We start with an 81-residue minibinder that lays a three-stranded sheet and two helices against a largely helical target, small ribosomal subunit protein uS15.

Here is the target: MSTDTENATNVATEADEQSVEAIAEKNAKGIPAADINPADFQLHKGDTGSADFQVALLTKRIKHLTDHMGEHKKDFASRRGLLTMVAQRRKLLDYLKRESVERYQKLIKGLGLRR

And here is the starting design: GPKRDALALLVRKLGPDEYLVLIGIRRGDPVRIYEAMLTRAELRQLVRAAKREGMPVRIFPANEDNMEEALDAFDRALEEQ

Structure prediction before any mutation:
Amino acid sequence: MSTDTENATNVATEADEQSVEAIAEKNAKGIPAADINPADFQLHKGDTGSADFQVALLTKRIKHLTDHMGEHKKDFASRRGLLTMVAQRRKLLDYLKRESVERYQKLIKGLGLRR
Amino acid sequence: GPKRDALALLVRKLGPDEYLVLIGIRRGDPVRIYEAMLTRAELRQLVRAAKREGMPVRIFPANEDNMEEALDAFDRALEEQ
């Protein structure tokens, strides 16, 4: 029987019972890799190298790889590639933030990197 | 002997209560990696869960100046402790 007193039970249950993996997986949900189209983040039709476009490409690849690694434990080599892409994207994000806080904020929101 | 369990967190503060976190989890099997935007409360929840489960926790703060070094340390924490 569910009762109104389960408020305290729910808090204790959630804090005590959630595994590290459950917390990580629940909070890692965002825009799926399939829903990221890097072309949507080009500054103009001919944009082939903007930080905005490159961050979008890297974010799609990072999300795809993290989803893949979570379901395919044997893929050891992919971790080094993932960390390389994370470093590359972070450098581009830092650059973009210095160039334009407005573009930076729109980009991270559009890619699901900010709530 | 079997590899020990570990939680590694690479943490970048983006705002007052916004942390972009790379979460590395080892359970003796291949490492699992997640990337999540966490509040401070959610970050604390994750650390408490790891402590309850007997997992050592390593936290690697990252900024513009140390990102590559922090990532290397994060990776090492997940490969061998």

Every structure and outcome that follows is computed, and none has been measured in an experiment.

On one side, binder I23, I25, L46 and A49 cover a nonpolar patch formed by target V20, I23 and A24. On the other, the binder's second helix rests on target L83 and A87. The third strand runs across the site, and salt bridges join binder E35, E42 and D75 to target arginines. Each trial edits the best binder so far, which we call the parent sequence.

Trial 1, Q45→F/R52→K/E64→T, gives a large predicted loss. In the binder's first helix, Q45 hydrogen-bonds to target Q18, and R52 to the backbone of target D16 and Q18. Binder loop residue E64 pairs with target R98. The edited binder cannot be placed reliably, perhaps because those polar links are disturbed together.

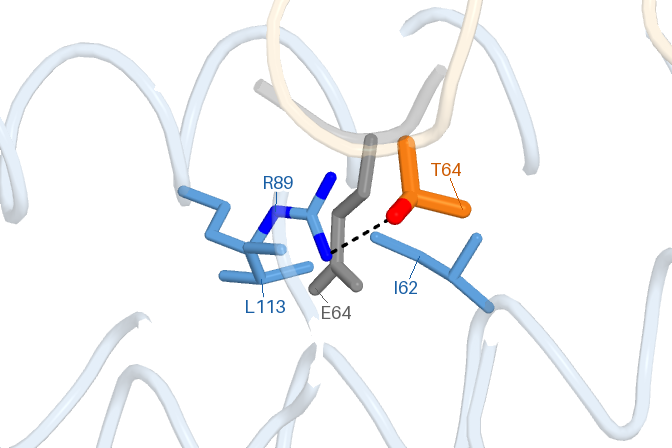
E64→T near target I62, R89 and L113, with the old binder laid onto the new pose, the old side chain gray, the new one orange and target residues blue. Dashes in these pictures mark polar contacts in a single prediction; some don't hold up in repeat predictions, and the text doesn't count them.

In trial 2, Y34→R/L38→T/A50→W, predicted affinity falls sharply. The parent's third strand sets Y34 against target A24, E25 and A28, and L38 against target N27, while helical A50 only grazes target V20. No dependable arrangement emerges afterward, so we cannot separate lost packing from possible crowding by tryptophan.

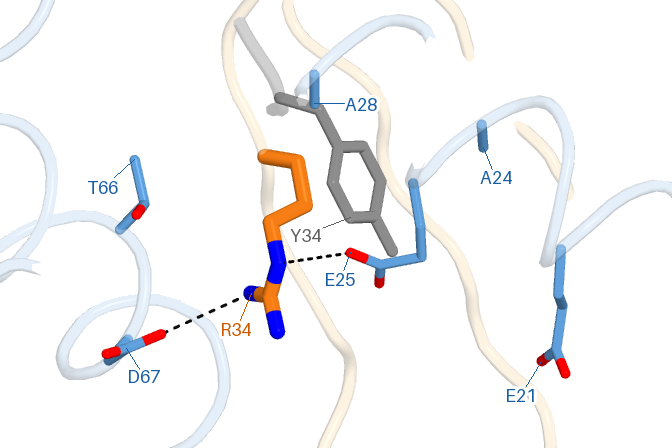
Y34→R among target E21, A24, E25, A28 and T66.

Trial 3, E35→G/M37→L, is predicted to bind better. Both edits sit in the third strand. Glycine gives up salt bridges to target R89 and R90. Leucine keeps the backbone hydrogen bond to target R115 but lies against target V86 and R90, where methionine met target L113. The binder shifts, and its E18 pairs with target R90. Leucine's fit may outweigh the lost charge pairs, though neither edit is tested alone. Both carry forward into the new parent sequence.

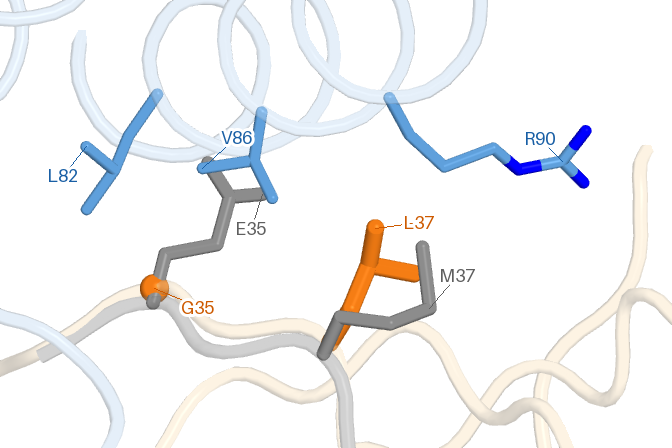
E35→G/M37→L near target L82, V86 and R90, with the old binder laid onto the new pose.

Trial 4, L14→E/L37→D/D75→L, is computed to be strongly unfavorable. Binder position 14, in the first strand, stays marginal. Aspartate at 37 gains a salt bridge to target R90 but loses target V86, while leucine at 75, in the second helix, touches target R79 without pairing with its charge. The new bridge apparently cannot repay the combined cost.

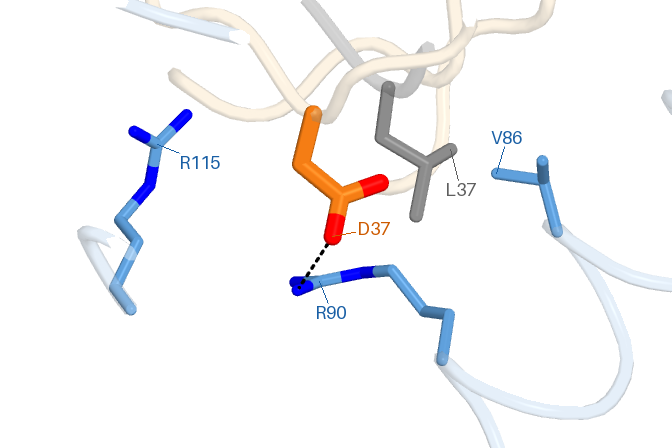
L37→D beside target V86, R90 and R115.

Trial 5, L37→D/D72→E/D75→L, is also expected to be a much weaker binder. The parent's D72 only brushes target F76, so suspicion falls on losing the nonpolar contact with target V86 and the salt bridge to target R79. The new placement is too uncertain to confirm that.

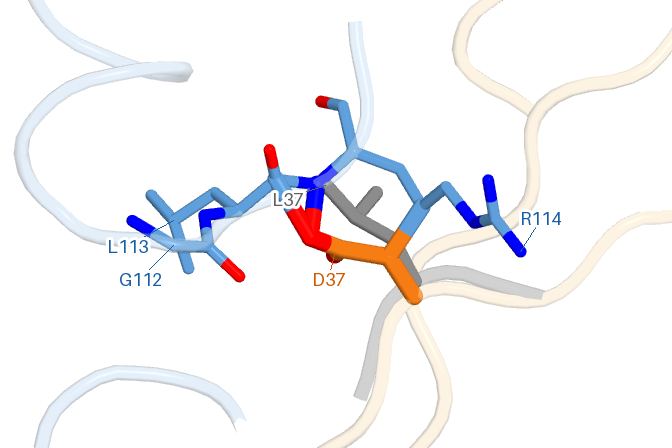
L37→D near target G112, L113 and R114, with the old binder overlaid on the new pose.

Trial 6 is a single edit, L22→I, and predicted affinity drops steeply. Either side chain reaches from the second strand to target R79 and L83, but the binder moves, and its I33 leaves target M69. Branching nearer the backbone may change how the sheet sits, although the contacts do not explain so large a loss.

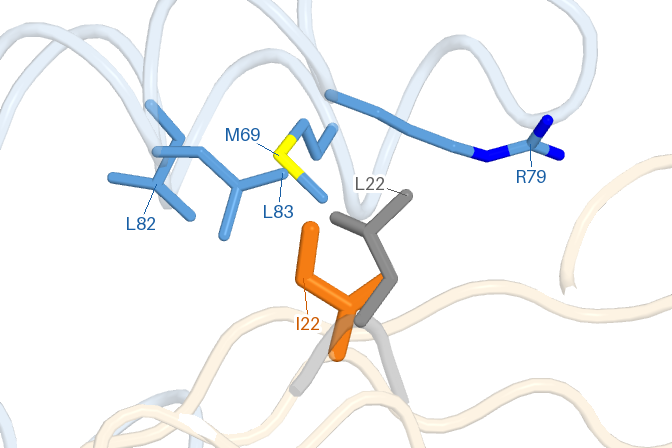
L22→I among target M69, R79, L82 and L83.

Trial 7, L22→I/Y34→S, is predicted to bind worse. Isoleucine now reaches target M69 as well as R79 and L83. The small serine loses tyrosine's broad packing and its hydrogen bond to target E25. Yet the loss is milder than with L22→I alone, so we cannot call the tyrosine essential.

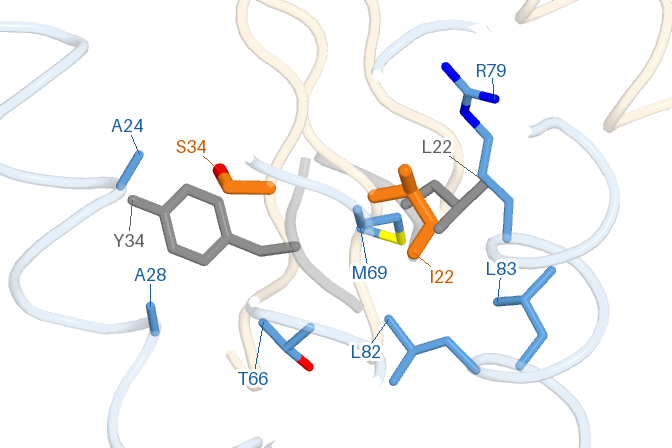
L22→I/Y34→S with target A24, A28, M69, R79 and L83.

With V21→I/A50→V in trial 8, we get a large predicted loss. Binder V21, in the second strand, scarcely meets target L83, and isoleucine makes no lasting contact. Binder position 50 remains at the fringe of target V20. The binder shifts and its E18 loses the salt bridge to target R90, so the added bulk may act indirectly, through the binder's own packing.

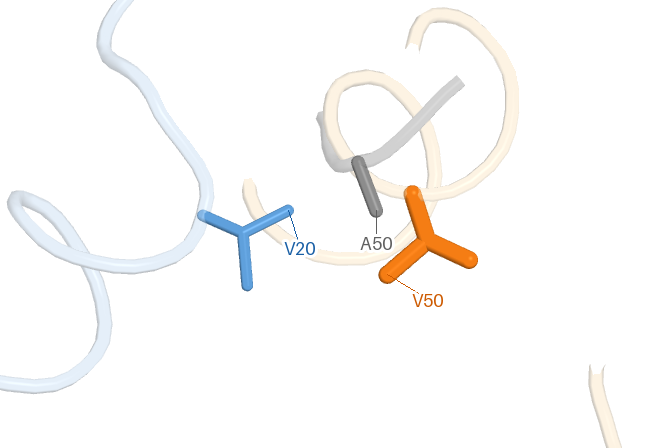
A50→V beside target V20.

Trial 9, D75→V, is computed to be highly unfavorable. The parent's aspartate lies against target F76 and R79 and pairs with that arginine; with valine, no trustworthy complex emerges. This isolates position 75 and suggests that its negative charge matters, consistent with both trials containing D75→L.

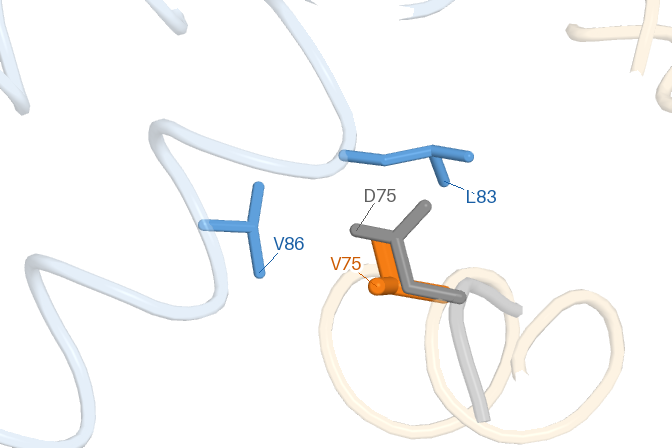
D75→V near target L83 and V86, with the old binder laid onto the new pose.

In trial 10, G35→F/E68→W, predicted affinity falls a long way. Binder G35 has only glancing contact with target A28, L82 and V86, as does second-helix E68 with target R80. Large rings may not fit these spaces, but the resulting pose is too doubtful to tell.

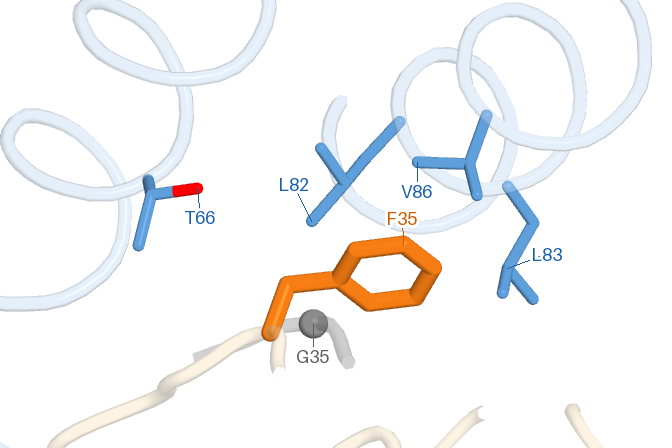
G35→F among target T66, L82, L83 and V86.

Trial 11, L20→H/I33→Y, is predicted to bind much worse. Tyrosine in the third strand keeps target M69, adds target K73 and hydrogen-bonds to target R79. Histidine, however, puts a polar ring from the second strand against nonpolar target L83 and V86, and binder L37 loses its backbone bond to target R115. Those costs may outweigh the extra contacts.

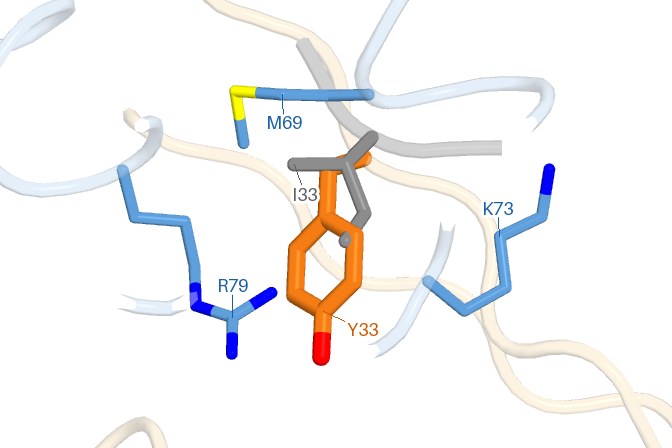
I33→Y with target M69, K73 and R79.

Trial 12, L22→Y/L46→V/E53→W, brings a large predicted loss. It enlarges the residue facing target R79 and L83, shortens the first-helix leucine covering target V20 and I23, and removes the glutamate that hydrogen-bonds to the backbone of target V20. Any of these could hurt, and there is no reliable pose to distinguish them.

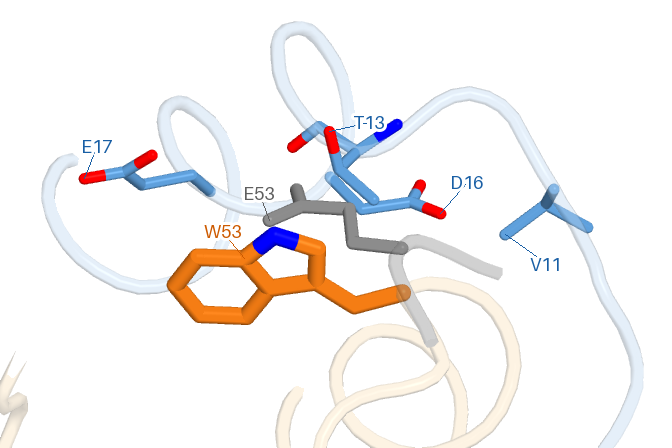
E53→W near target V11, T13, D16 and E17, with the old binder overlaid on the new pose.

Trial 13, L22→K, is expected to give a weaker binder. Lysine leaves target R79 and L83 for target F76, and as the binder shifts, its L20 loses target L83 and V86. A positive charge plausibly sits poorly beside an arginine. Since isoleucine fares worse still, shape probably matters here too.

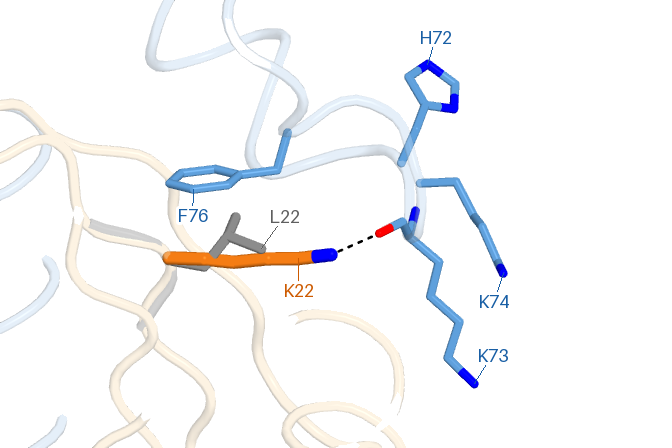
L22→K near target H72, K73, K74 and F76, with the old binder laid onto the new pose.

For trial 14, L20→P/R52→P/D72→N, the computed effect is strongly unfavorable. Binder L20 normally covers target L83 and V86, binder R52 bonds to the backbone of target D16 and Q18, and binder D72 is peripheral. Proline lacks a backbone hydrogen-bond donor and may disrupt both strand and helix, which could explain why no convincing placement appears.

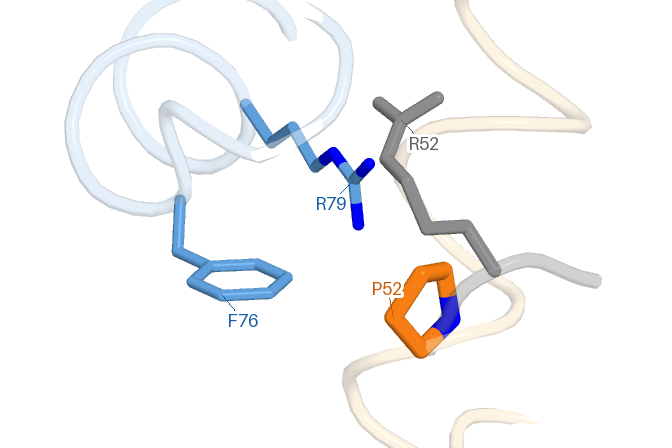
R52→P near target F76 and R79, with the old binder overlaid on the new pose.

Trial 15, P30→E/D75→L, lowers predicted affinity greatly. Binder P30, at the start of the third strand, rests on target G70 in the parent sequence, and the variant's contacts are uncertain. Once again the acid facing target R79 is gone, though the new glutamate may contribute.

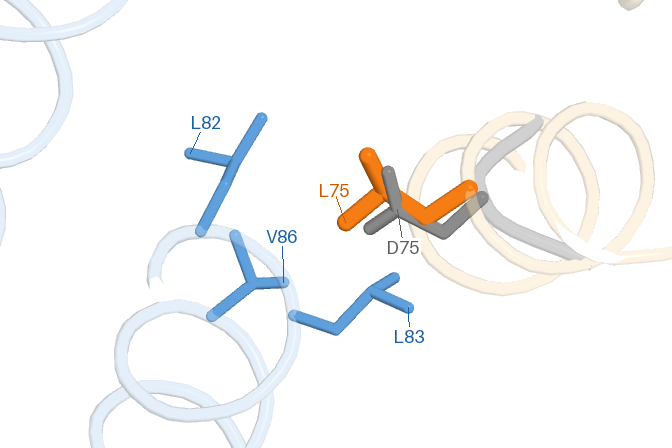
D75→L near target L82, L83 and V86, with the old binder laid onto the new pose.

In trial 16, P30→G/E42→D/M67→F, predicted affinity rises. Glycine lets go of target G70, while neighboring binder D29 gains a backbone hydrogen bond to target K73 and binder V31 settles against that lysine. In the first helix, aspartate keeps the salt bridge to target R114 but loses target R115 and N27. In the second, phenylalanine lies against target R80 and L83, where methionine hardly reached L83. Binder L37 loses target V86. A more flexible turn and a broader nonpolar surface may both help, but the credit belongs to the set, which enters the parent sequence.

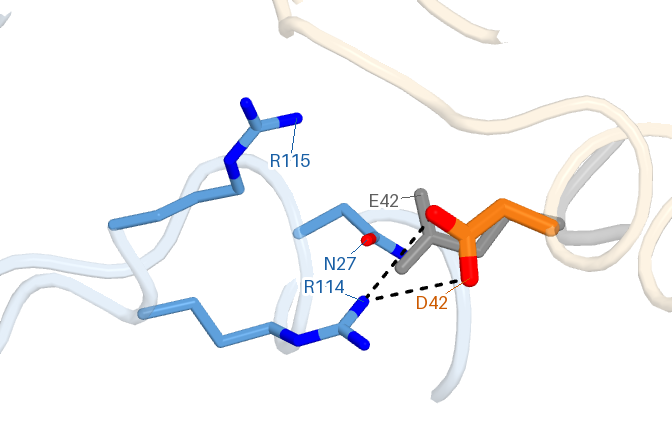
E42→D with target N27, R114 and R115.

Trial 17, G35→E, yields a predicted gain. Where glycine only skimmed the surface, the restored glutamate forms a salt bridge with target R89. The binder shifts, its R12 pairs with target D94, and its E18 gives up the bridge to target R90. Charge pairing plausibly favors glutamate in this background, which hints that trial 3 owed its gain to M37→L. The edit is kept.

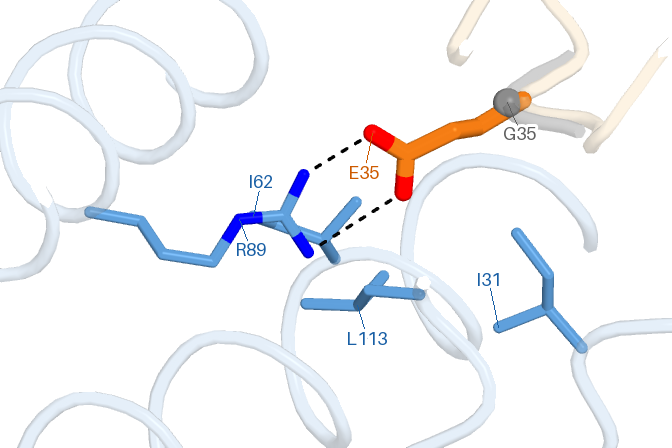
G35→E near target I31, I62, R89 and L113, with the old binder overlaid on the new pose.

That gives us the best design overall, which differs from the start by P30→G/M37→L/E42→D/M67→F and is predicted to bind much better.

Its sequence is: GPKRDALALLVRKLGPDEYLVLIGIRRGDGVRIYEALLTRADLRQLVRAAKREGMPVRIFPANEDNFEEALDAFDRALEEQ

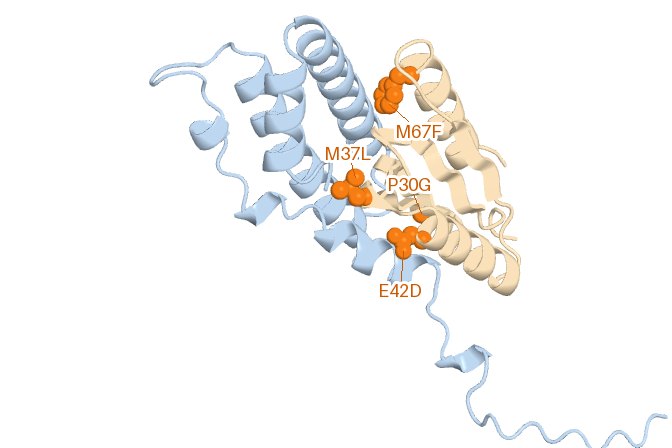
The whole final complex, with the target pale blue, the binder pale orange and side chains that differ from the start as orange spheres.

So what does this target want? The predictions favor nonpolar cover for two patches. In the final, confidently modelled interface, binder I23, I25, L46, A49 and M55 cover target V20, I23 and A24. Binder L22, F67, L71 and F74 cover target L83, V86 and A87. The third strand adds I33 against target M69, R79 and L82, and L37 against target L113 and R114. Beside the new glycine, binder V31 makes a backbone hydrogen bond with target K73.

Around that packing, the predictions favor acids facing the target's arginines. The clearest cases are binder D75 opposite target R79 and binder E35 opposite target R89, each supported by a single edit. Single edits also favor leucine at binder position 22 over isoleucine or lysine, whereas binder G30, L37, D42 and F67 are supported only in combinations.

The predictions argue most directly against removing the acid at 75 or replacing the leucine at 22. More tentatively, since these edits came in groups, they disfavor polar replacements for binder L20 and L37, prolines within the second strand or first helix, and large aromatic rings at binder positions 35, 50 and 68.